# Sequence Swaps in a Minibinder Against a *Glycomyces* Restriction Endonuclease

## The target surface and the starting design

The binder covers a surface made of a strand, the loop that follows it, and neighboring loops rich in arginine. The surface belongs to a restriction endonuclease from *Glycomyces*, and the sequence shown may be one domain of that protein. The binder is a helical minibinder of 94 residues. Every structure and every binding effect described here is a computed prediction, and nothing has been measured.

Target sequence: MIPDELMSIAILLRHRNDIDARIADIVGRPVASGHLSDWIAAAIFDIELEPGANKAVDGRFRSGPLAGRTVNVKHYTRNQGLLDMTDAEELDYYLVMTGPRGAAAGSAGAHRHWSIDHVYLFDAQELYADLLDHMRRIGVATSLRVEQWRQAEIHPRAVKPLLRLSAEQTAALDQFRTGA

Starting binder sequence: SYFREQFEILKKAWQKVKQLVRQNPKDPKARQKLMSQLLDKALDYIAEKYGLDPEKLEKLLKALAKDGDFIDVFVGSENLDDALELIVDLYNNR

Predicted structure:
Amino acid sequence: MIPDELMSIAILLRHRNDIDARIADIVGRPVASGHLSDWIAAAIFDIELEPGANKAVDGRFRSGPLAGRTVNVKHYTRNQGLLDMTDAEELDYYLVMTGPRGAAAGSAGAHRHWSIDHVYLFDAQELYADLLDHMRRIGVATSLRVEQWRQAEIHPRAVKPLLRLSAEQTAALDQFRTGA
Amino acid sequence: SYFREQFEILKKAWQKVKQLVRQNPKDPKARQKLMSQLLDKALDYIAEKYGLDPEKLEKLLKALAKDGDFIDVFVGSENLDDALELIVDLYNNR
């Protein structure tokens, strides 16, 4: 069940982005962002967050076709093809939210907008196996192929998604879209 | 202003490293050395501009300088703003 507070958070984040942009224009540097991605993902995807015990796992899905499966949640301002990965057998999925594609909005780049324009779900063990088969390194900046990102996308466009979204989940994610 | 001046200095260094890295596609040691020198130069700027912990950032940058995938994306960025944003995103997801 997506909580009623999610809409309030989306509205507040839109106002915060505007306020942060105005402050950044005055100070000449971006305002630091809070760590909201885990909570938002938990609300939309019904993830039970598991505090602090295992750095590779942020939580578990509580319901749906992935119930009981573990997940690590990421948020990137832009999708630049890199994923922070660890080699953890207990991790089932990476859930990755990104802002818009495309170049930074301007040379004045004094602020960073927090948004969700694309969501990707990766089978973590499948990725590990693929990287090992191709003798690729796993680490803080692991490169995934463009096709791997395309196949992993579950929102707004999906080819063969690992998780199909409900209308409610889609509407919830759209509240965080650039321009929403 | 201070950040604009430092950004322009860093941009020139980044453009030079971008050129040299692309001229040495099969020499990982040369590419890593060039990236290490650039990121050492950028450390204080990034930490100050984005309000990051300098010790935590330094550890991240040392790891990134040795990472061929990172080097490729960083020098392949359309502009320095995108390249620095990548570092900040990686910092925030650790």

The target's strand residues V73 to Y76 lead into a loop containing T77, R78, Q80, L82 and D84. Beside them lie the positively charged R112, R136 and R137, and a small, mostly nonpolar patch around V140 and A141. The binder's helix 5 runs along the strand and loop, with D89 and E85 near target T77 and R112, and L86 against target Q80 and L82. Binder D69, on helix 4, pairs with target R136, while binder L60, on helix 3, covers target V140. At the periphery, binder helix 2 meets target R29 and P30.

Each candidate below is compared with the parent, the best design so far. At first, the parent is the starting design.

## D89→F

The first candidate swaps D89, on binder helix 5, for phenylalanine. It is predicted to impair binding by a large margin, so the parent stays as it is. In the parent, D89 hydrogen-bonds to T77 of the target, through both its backbone and its side chain, and forms a salt bridge with target R112. It also touches target Y76. The model does not place F89 reliably, so no new contacts can be credited to it. A likely reason for the loss is that phenylalanine has neither the negative charge nor the polar groups that aspartate offers here.

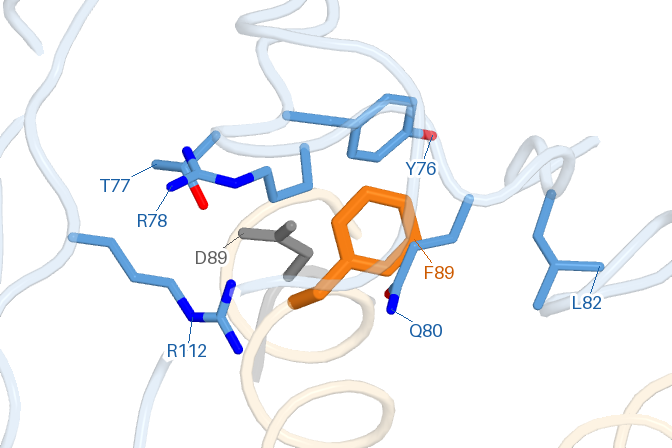
Close-up of D89→F, with the old side chain in gray, the new one in orange, and target residues including Y76, T77 and R112 in blue. These views use one predicted model apiece and draw its polar contacts as dashes; a bond that most other predictions lack is treated as absent in the text.

## K49→I / F70→M

This candidate joins a swap on helix 2 with one on helix 4. Together they are predicted to impair binding, and the parent is kept. K49 lies against target P30, whereas I49 shifts to target R29. F70 makes only marginal contact with target L82 and A141, and M70 settles against A141. Nearby, binder D69 loses its hydrogen bond to the backbone of target S143. That loss may contribute, but the pair of swaps does not show which one is responsible.

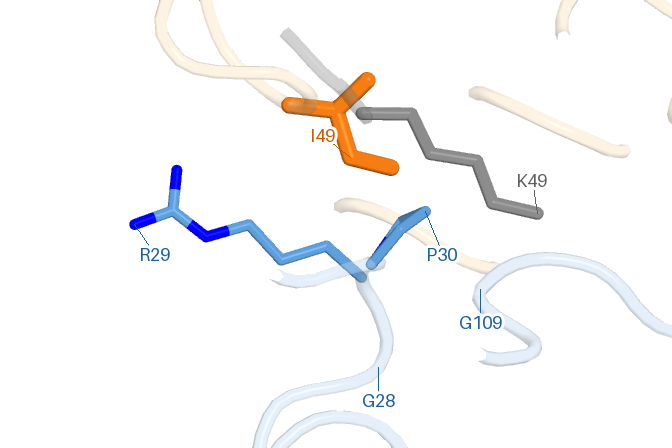
Close-up of K49→I, with target residues including R29 and P30 drawn.

## D69→L

Here D69, on helix 4, becomes leucine. The swap is predicted to impair binding, and the parent is unchanged. D69 forms a salt bridge with target R136, hydrogen-bonds to the backbone of target S143 and lies against that same residue. The modelled position of L69 is too uncertain to read contacts from. Leucine carries no charge to pair with an arginine, which is a plausible reason for the poorer prediction.

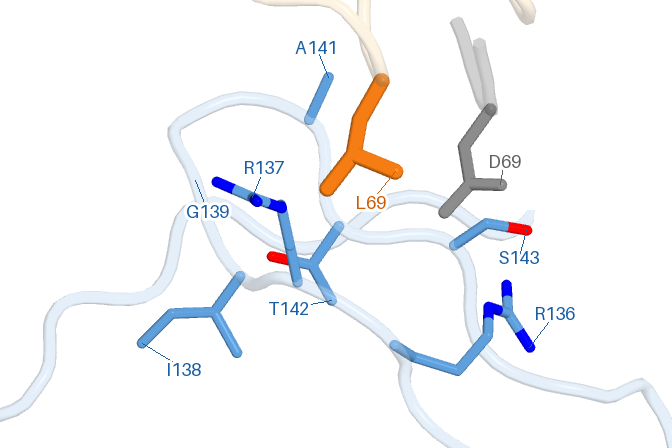
Close-up of D69→L, with target residues including R136 and S143 drawn.

## K49→Y

The next candidate returns to position 49 on helix 2, this time with tyrosine. It is predicted to leave binding about level with the parent, which is not replaced. K49 rests against target P30, and Y49 keeps that contact while adding one with target R29. The broader ring finds more surface, yet the extra contact brings no predicted gain. One inference is that this edge of the interface contributes little.

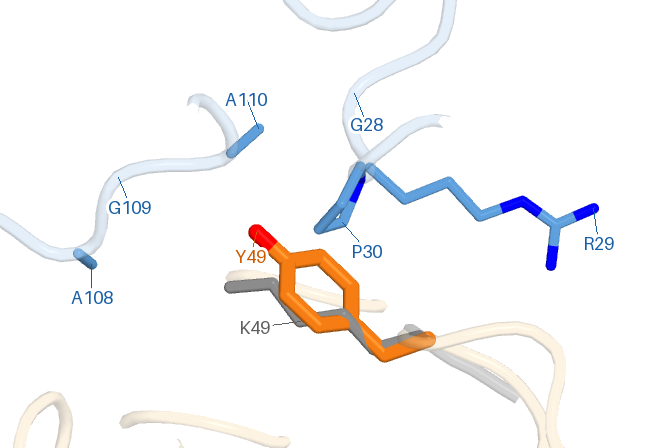
Close-up of K49→Y, with target residues including R29 and P30 drawn.

## Y50→F / N92→Q

This candidate combines Y50→F on helix 2 with N92→Q on helix 5. Predicted binding is essentially unchanged, and the parent carries on. F50 stays against target P30, as Y50 does, so the aromatic contact survives without the hydroxyl. N92 only grazes target R112, while the longer Q92 forms a hydrogen bond with it. That new bond gives no visible benefit, though a small gain from one swap could be hidden by a small cost from the other.

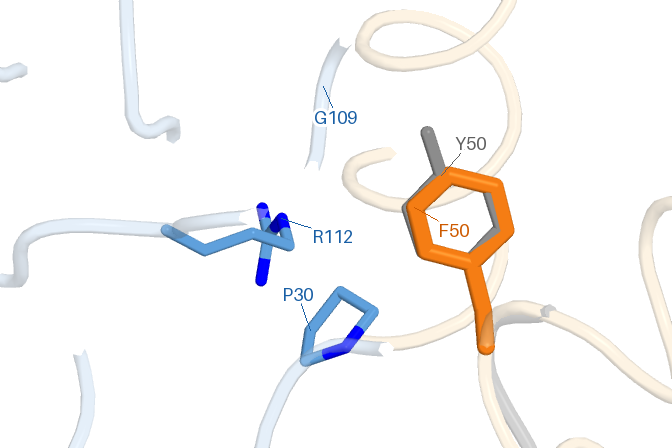
Close-up of Y50→F, with target residues P30, G109 and R112 drawn.

## S77→N

S77 sits in a binder loop just before helix 5, and this candidate makes it asparagine. The swap is predicted to improve binding, so N77 enters the parent. Serine makes only slight contact with target Q80, whereas asparagine hydrogen-bonds to it. Binder V73 also comes to rest against Q80, while D89 loses its salt bridge with target R112. The longer amide side chain probably helps by reaching a polar partner that serine leaves unused.

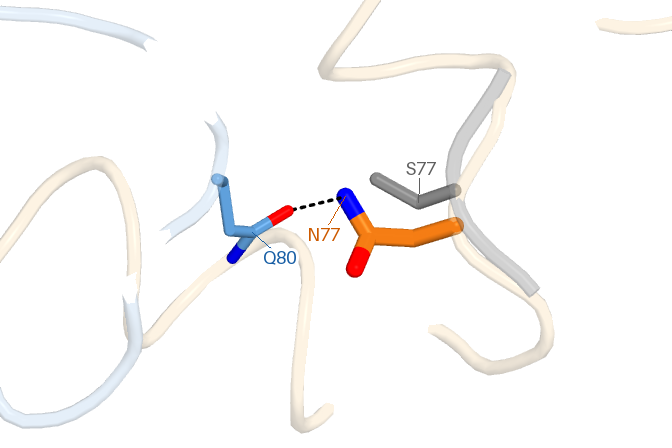
Close-up of S77→N, with target residue Q80 drawn.

## R94→H

Histidine replaces R94 in the loop at the binder's C-terminal end. The candidate is predicted to bind about as well as the parent, and the swap is not carried forward. R94 forms a salt bridge with target D84 and covers target V140. H94 retains the V140 contact and meets D84 through hydrogen bonds from both its backbone and its side chain. Binder D82 also gains contact with target A104. Since one polar link to D84 replaces another, a level result is reasonable.

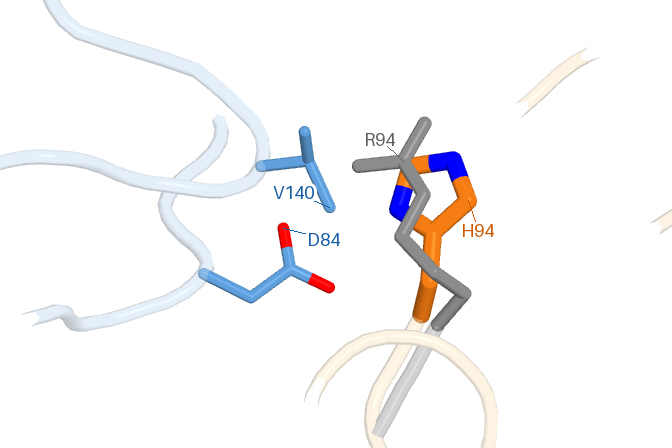
Close-up of R94→H, with target residues D84 and V140 drawn.

## N77→H

This candidate tests histidine at loop position 77, where the parent now has asparagine. It is predicted to impair binding, and N77 remains. Both side chains hydrogen-bond to target Q80, so the listed contacts do not explain the difference. Histidine's bulkier ring may fit this loop less easily than the compact amide, but that is only an inference.

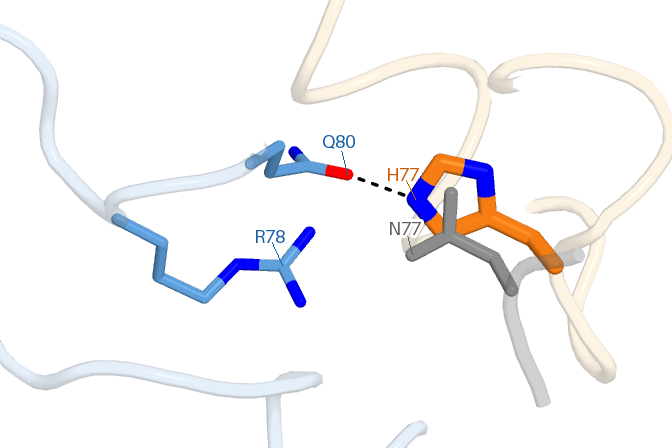
Close-up of N77→H, with target residues R78 and Q80 drawn.

## E48→G / L60→Q

Two swaps come together here, one on helix 2 and one on helix 3. The candidate is predicted to impair binding, and the parent holds. E48 has a backbone hydrogen bond to target R29, and G48 keeps no stable contact with the target. L60 lies against target V140, and Q60 loses that contact as well. Replacing a nonpolar side chain with a polar one beside valine is a plausible cost, but the two effects cannot be separated here.

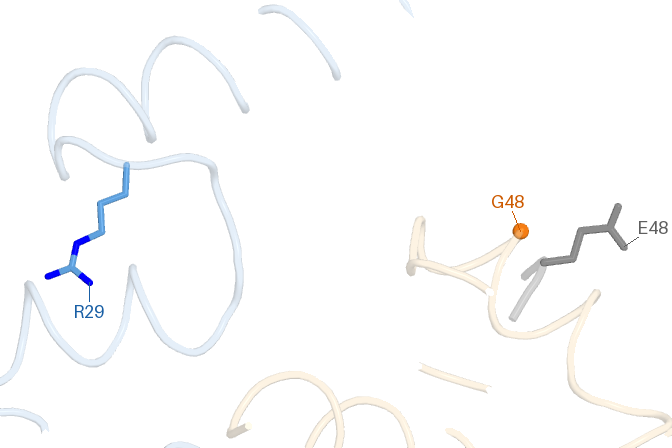
Close-up of E48→G, with target residue R29 drawn.

## L86→K

L86, on helix 5, faces the target's central loop, and this candidate turns it into lysine. The swap is predicted to impair binding, so leucine stays in the parent. Both residues lie against target Q80 and L82, which means the contact list alone does not account for the drop. A likely factor is lysine's positive charge, which suits a nonpolar neighbor such as L82 less well than leucine does.

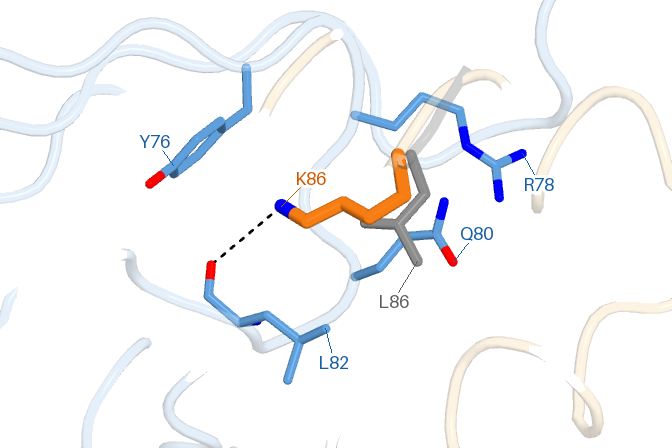
Close-up of L86→K, with target residues including Q80 and L82 drawn.

## R94→Q

Position 94 is tried again, now with glutamine. This candidate is predicted to improve binding, and Q94 joins N77 in the parent. The salt bridge between R94 and target D84 disappears, while contact with target V140 remains. Binder L90, on helix 5, now also reaches target L82 and A141. The salt bridge therefore seems dispensable in the model, and the uncharged side chain may sit more comfortably beside this partly nonpolar patch.

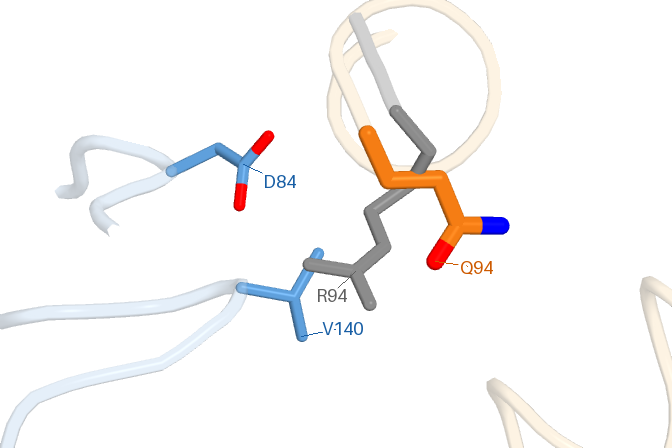
Close-up of R94→Q, with target residues D84 and V140 drawn.

## F70→H

This candidate places histidine at position 70 on helix 4. It is predicted to impair binding severely, and F70 is kept. F70 itself has only marginal contact with target L82 and A141. H70 lies against both and hydrogen-bonds to the backbone of A141, and binder E85 gains a hydrogen bond to target T77. Against this, D69 loses contact with target S143, V73 with Q80, and L90 with V140. The swap may disturb its neighbors more than its own contacts repay, perhaps because histidine is more polar than phenylalanine.

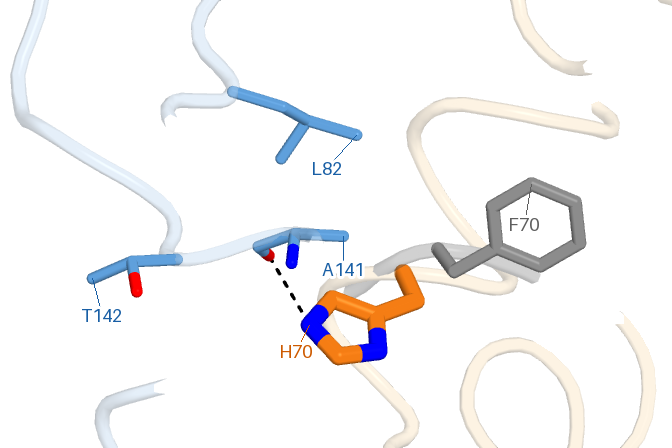
Close-up of F70→H, with target residues L82, A141 and T142 drawn.

## L60→R

Here L60, on helix 3, becomes arginine. The candidate is predicted to impair binding by a wide margin, and the parent is retained. R60 still covers target V140 and gains a salt bridge with target D84. Binder L64 also reaches V140, and D69 regains its hydrogen bond to the S143 backbone. However, L90 loses its contacts with target L82, V140 and A141. The new charge probably fits poorly in this nonpolar area, and its salt bridge does not compensate.

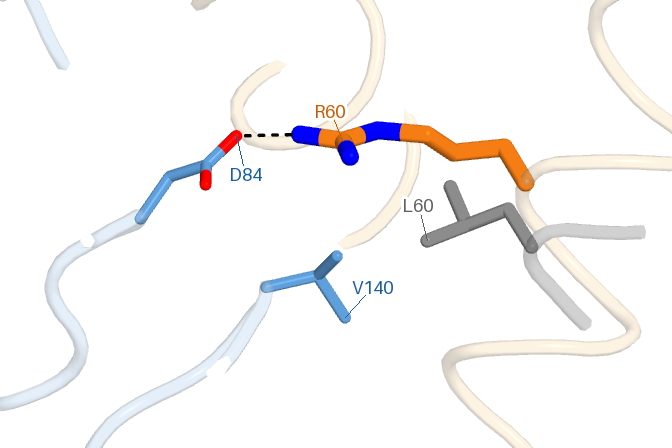
Close-up of L60→R, with target residues D84 and V140 drawn.

## E48→N

E48, on helix 2, is swapped for asparagine, this time alone. Binding is predicted to be impaired, and glutamate stays. The backbone hydrogen bond to target R29 is preserved. Binder F7 and D81 gain contacts with target A108, and L64 gains one with V140, while L90 loses L82. These changes do not clearly explain the result. Asparagine generally supports a helix less well than glutamate, which may matter here.

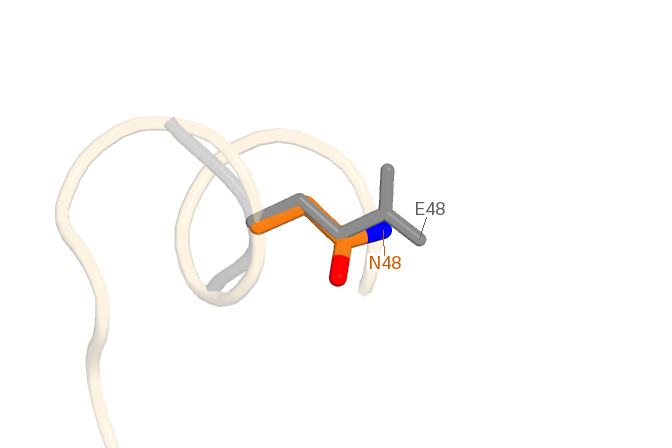
Close-up of E48→N, with no target residue close enough to be drawn.

## F70→I

Isoleucine now takes the place of F70 on helix 4. The predicted effect is a large impairment of binding, and the parent keeps its phenylalanine. I70 lies against target L82 and A141 more fully than F70 does. Even so, D69 again loses contact with target S143, V73 with Q80, and L90 with V140. Isoleucine is nonpolar but lacks an aromatic ring, so the ring's shape may help hold the surrounding residues in place.

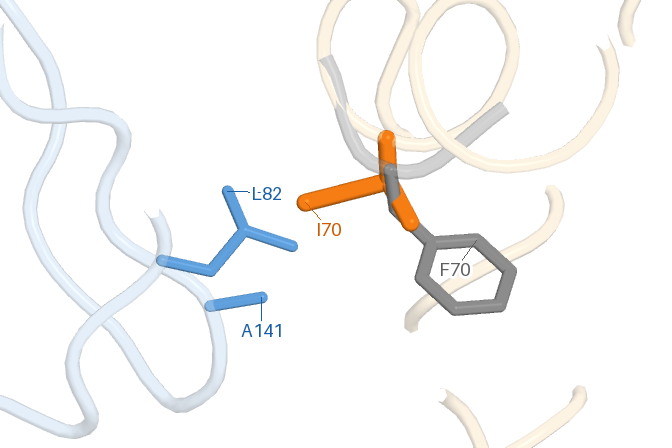
Close-up of F70→I, with target residues L82 and A141 drawn.

## L80→F / L90→H

This candidate carries two swaps on helix 5. Together they are predicted to improve binding, and both enter the parent. Neither L80 nor F80 has a stable contact with the target. L90 lies against target L82, V140 and A141. H90 gives up V140, keeps the other two, and adds Y76 and D84, including a hydrogen bond to D84. Elsewhere, binder L64 reaches V140, D81 touches A108 and N93 touches D84, while L86 loses L82. Histidine's polar ring suits a site with both polar and nonpolar neighbors, but a contribution from F80 cannot be excluded.

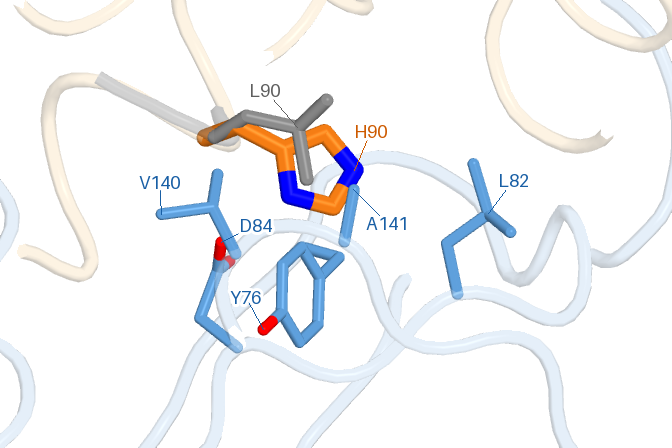
Close-up of L90→H, with target residues including Y76, L82, D84 and A141 drawn.

## K11→E

K11, on helix 1, changes to glutamate in this candidate. Predicted binding stays about the same, and the swap is not adopted. Neither side chain has a stable contact with the target, and the only listed change is that binder D81 no longer touches target A108. Reversing a charge away from the interface would be expected to matter little.

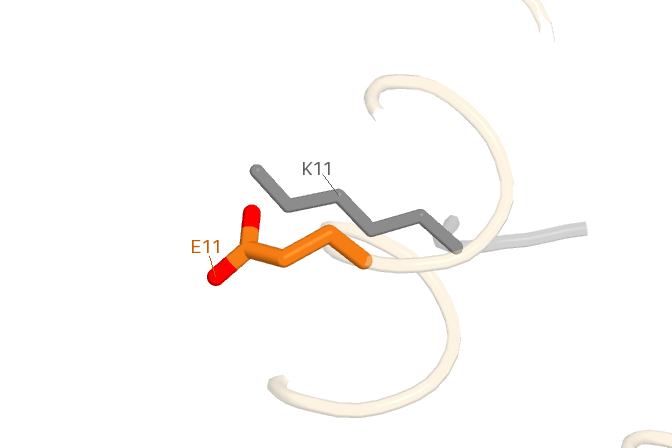
Close-up of K11→E, with no target residue close enough to be drawn.

## The final design

The best design overall is the parent that carries S77→N, R94→Q, L80→F and L90→H. It is predicted to bind far better than the starting design.

Final binder sequence: SYFREQFEILKKAWQKVKQLVRQNPKDPKARQKLMSQLLDKALDYIAEKYGLDPEKLEKLLKALAKDGDFIDVFVGNENFDDALELIVDHYNNQ

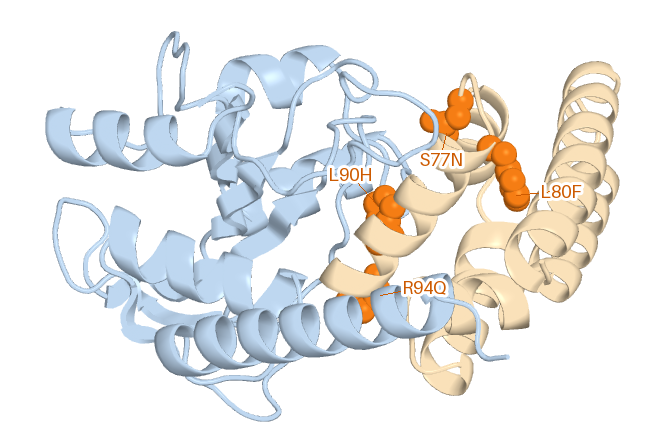
The whole final complex, with the target in pale blue, the binder in pale orange, and the side chains that differ from the start as orange spheres.

## What this target wants from a binder

The predictions favor acidic side chains facing the target's arginines and the start of its loop. In the final model, binder D69 pairs with target R136, D67 with R137, and D82 and E85 with R112. D89 hydrogen-bonds to T77. Nonpolar replacements at D69 and D89 are both predicted to hurt, the latter badly.

Near target V140, the predictions favor a nonpolar residue at binder position 60. Arginine there is strongly unfavorable, and glutamine appears in a losing pair. Leucine is also preferred to lysine at position 86. At position 70, phenylalanine is best kept: histidine and isoleucine both fare much worse, and methionine appears in another losing pair. The direct contacts of F70 do not reveal why.

Polar, uncharged side chains suit the edges of the loop. Asparagine at position 77 is predicted to be better than serine or histidine, and glutamine at position 94 better than arginine. Histidine at position 90 looks promising beside target D84, although it was tested only together with F80.

Helix 2 offers less to gain. Tyrosine at position 49 is neutral, but glutamate at position 48 is worth keeping. The main caution is that an added contact is no guarantee of better predicted binding: R60 gains a salt bridge and H70 a hydrogen bond, yet both candidates fall far behind.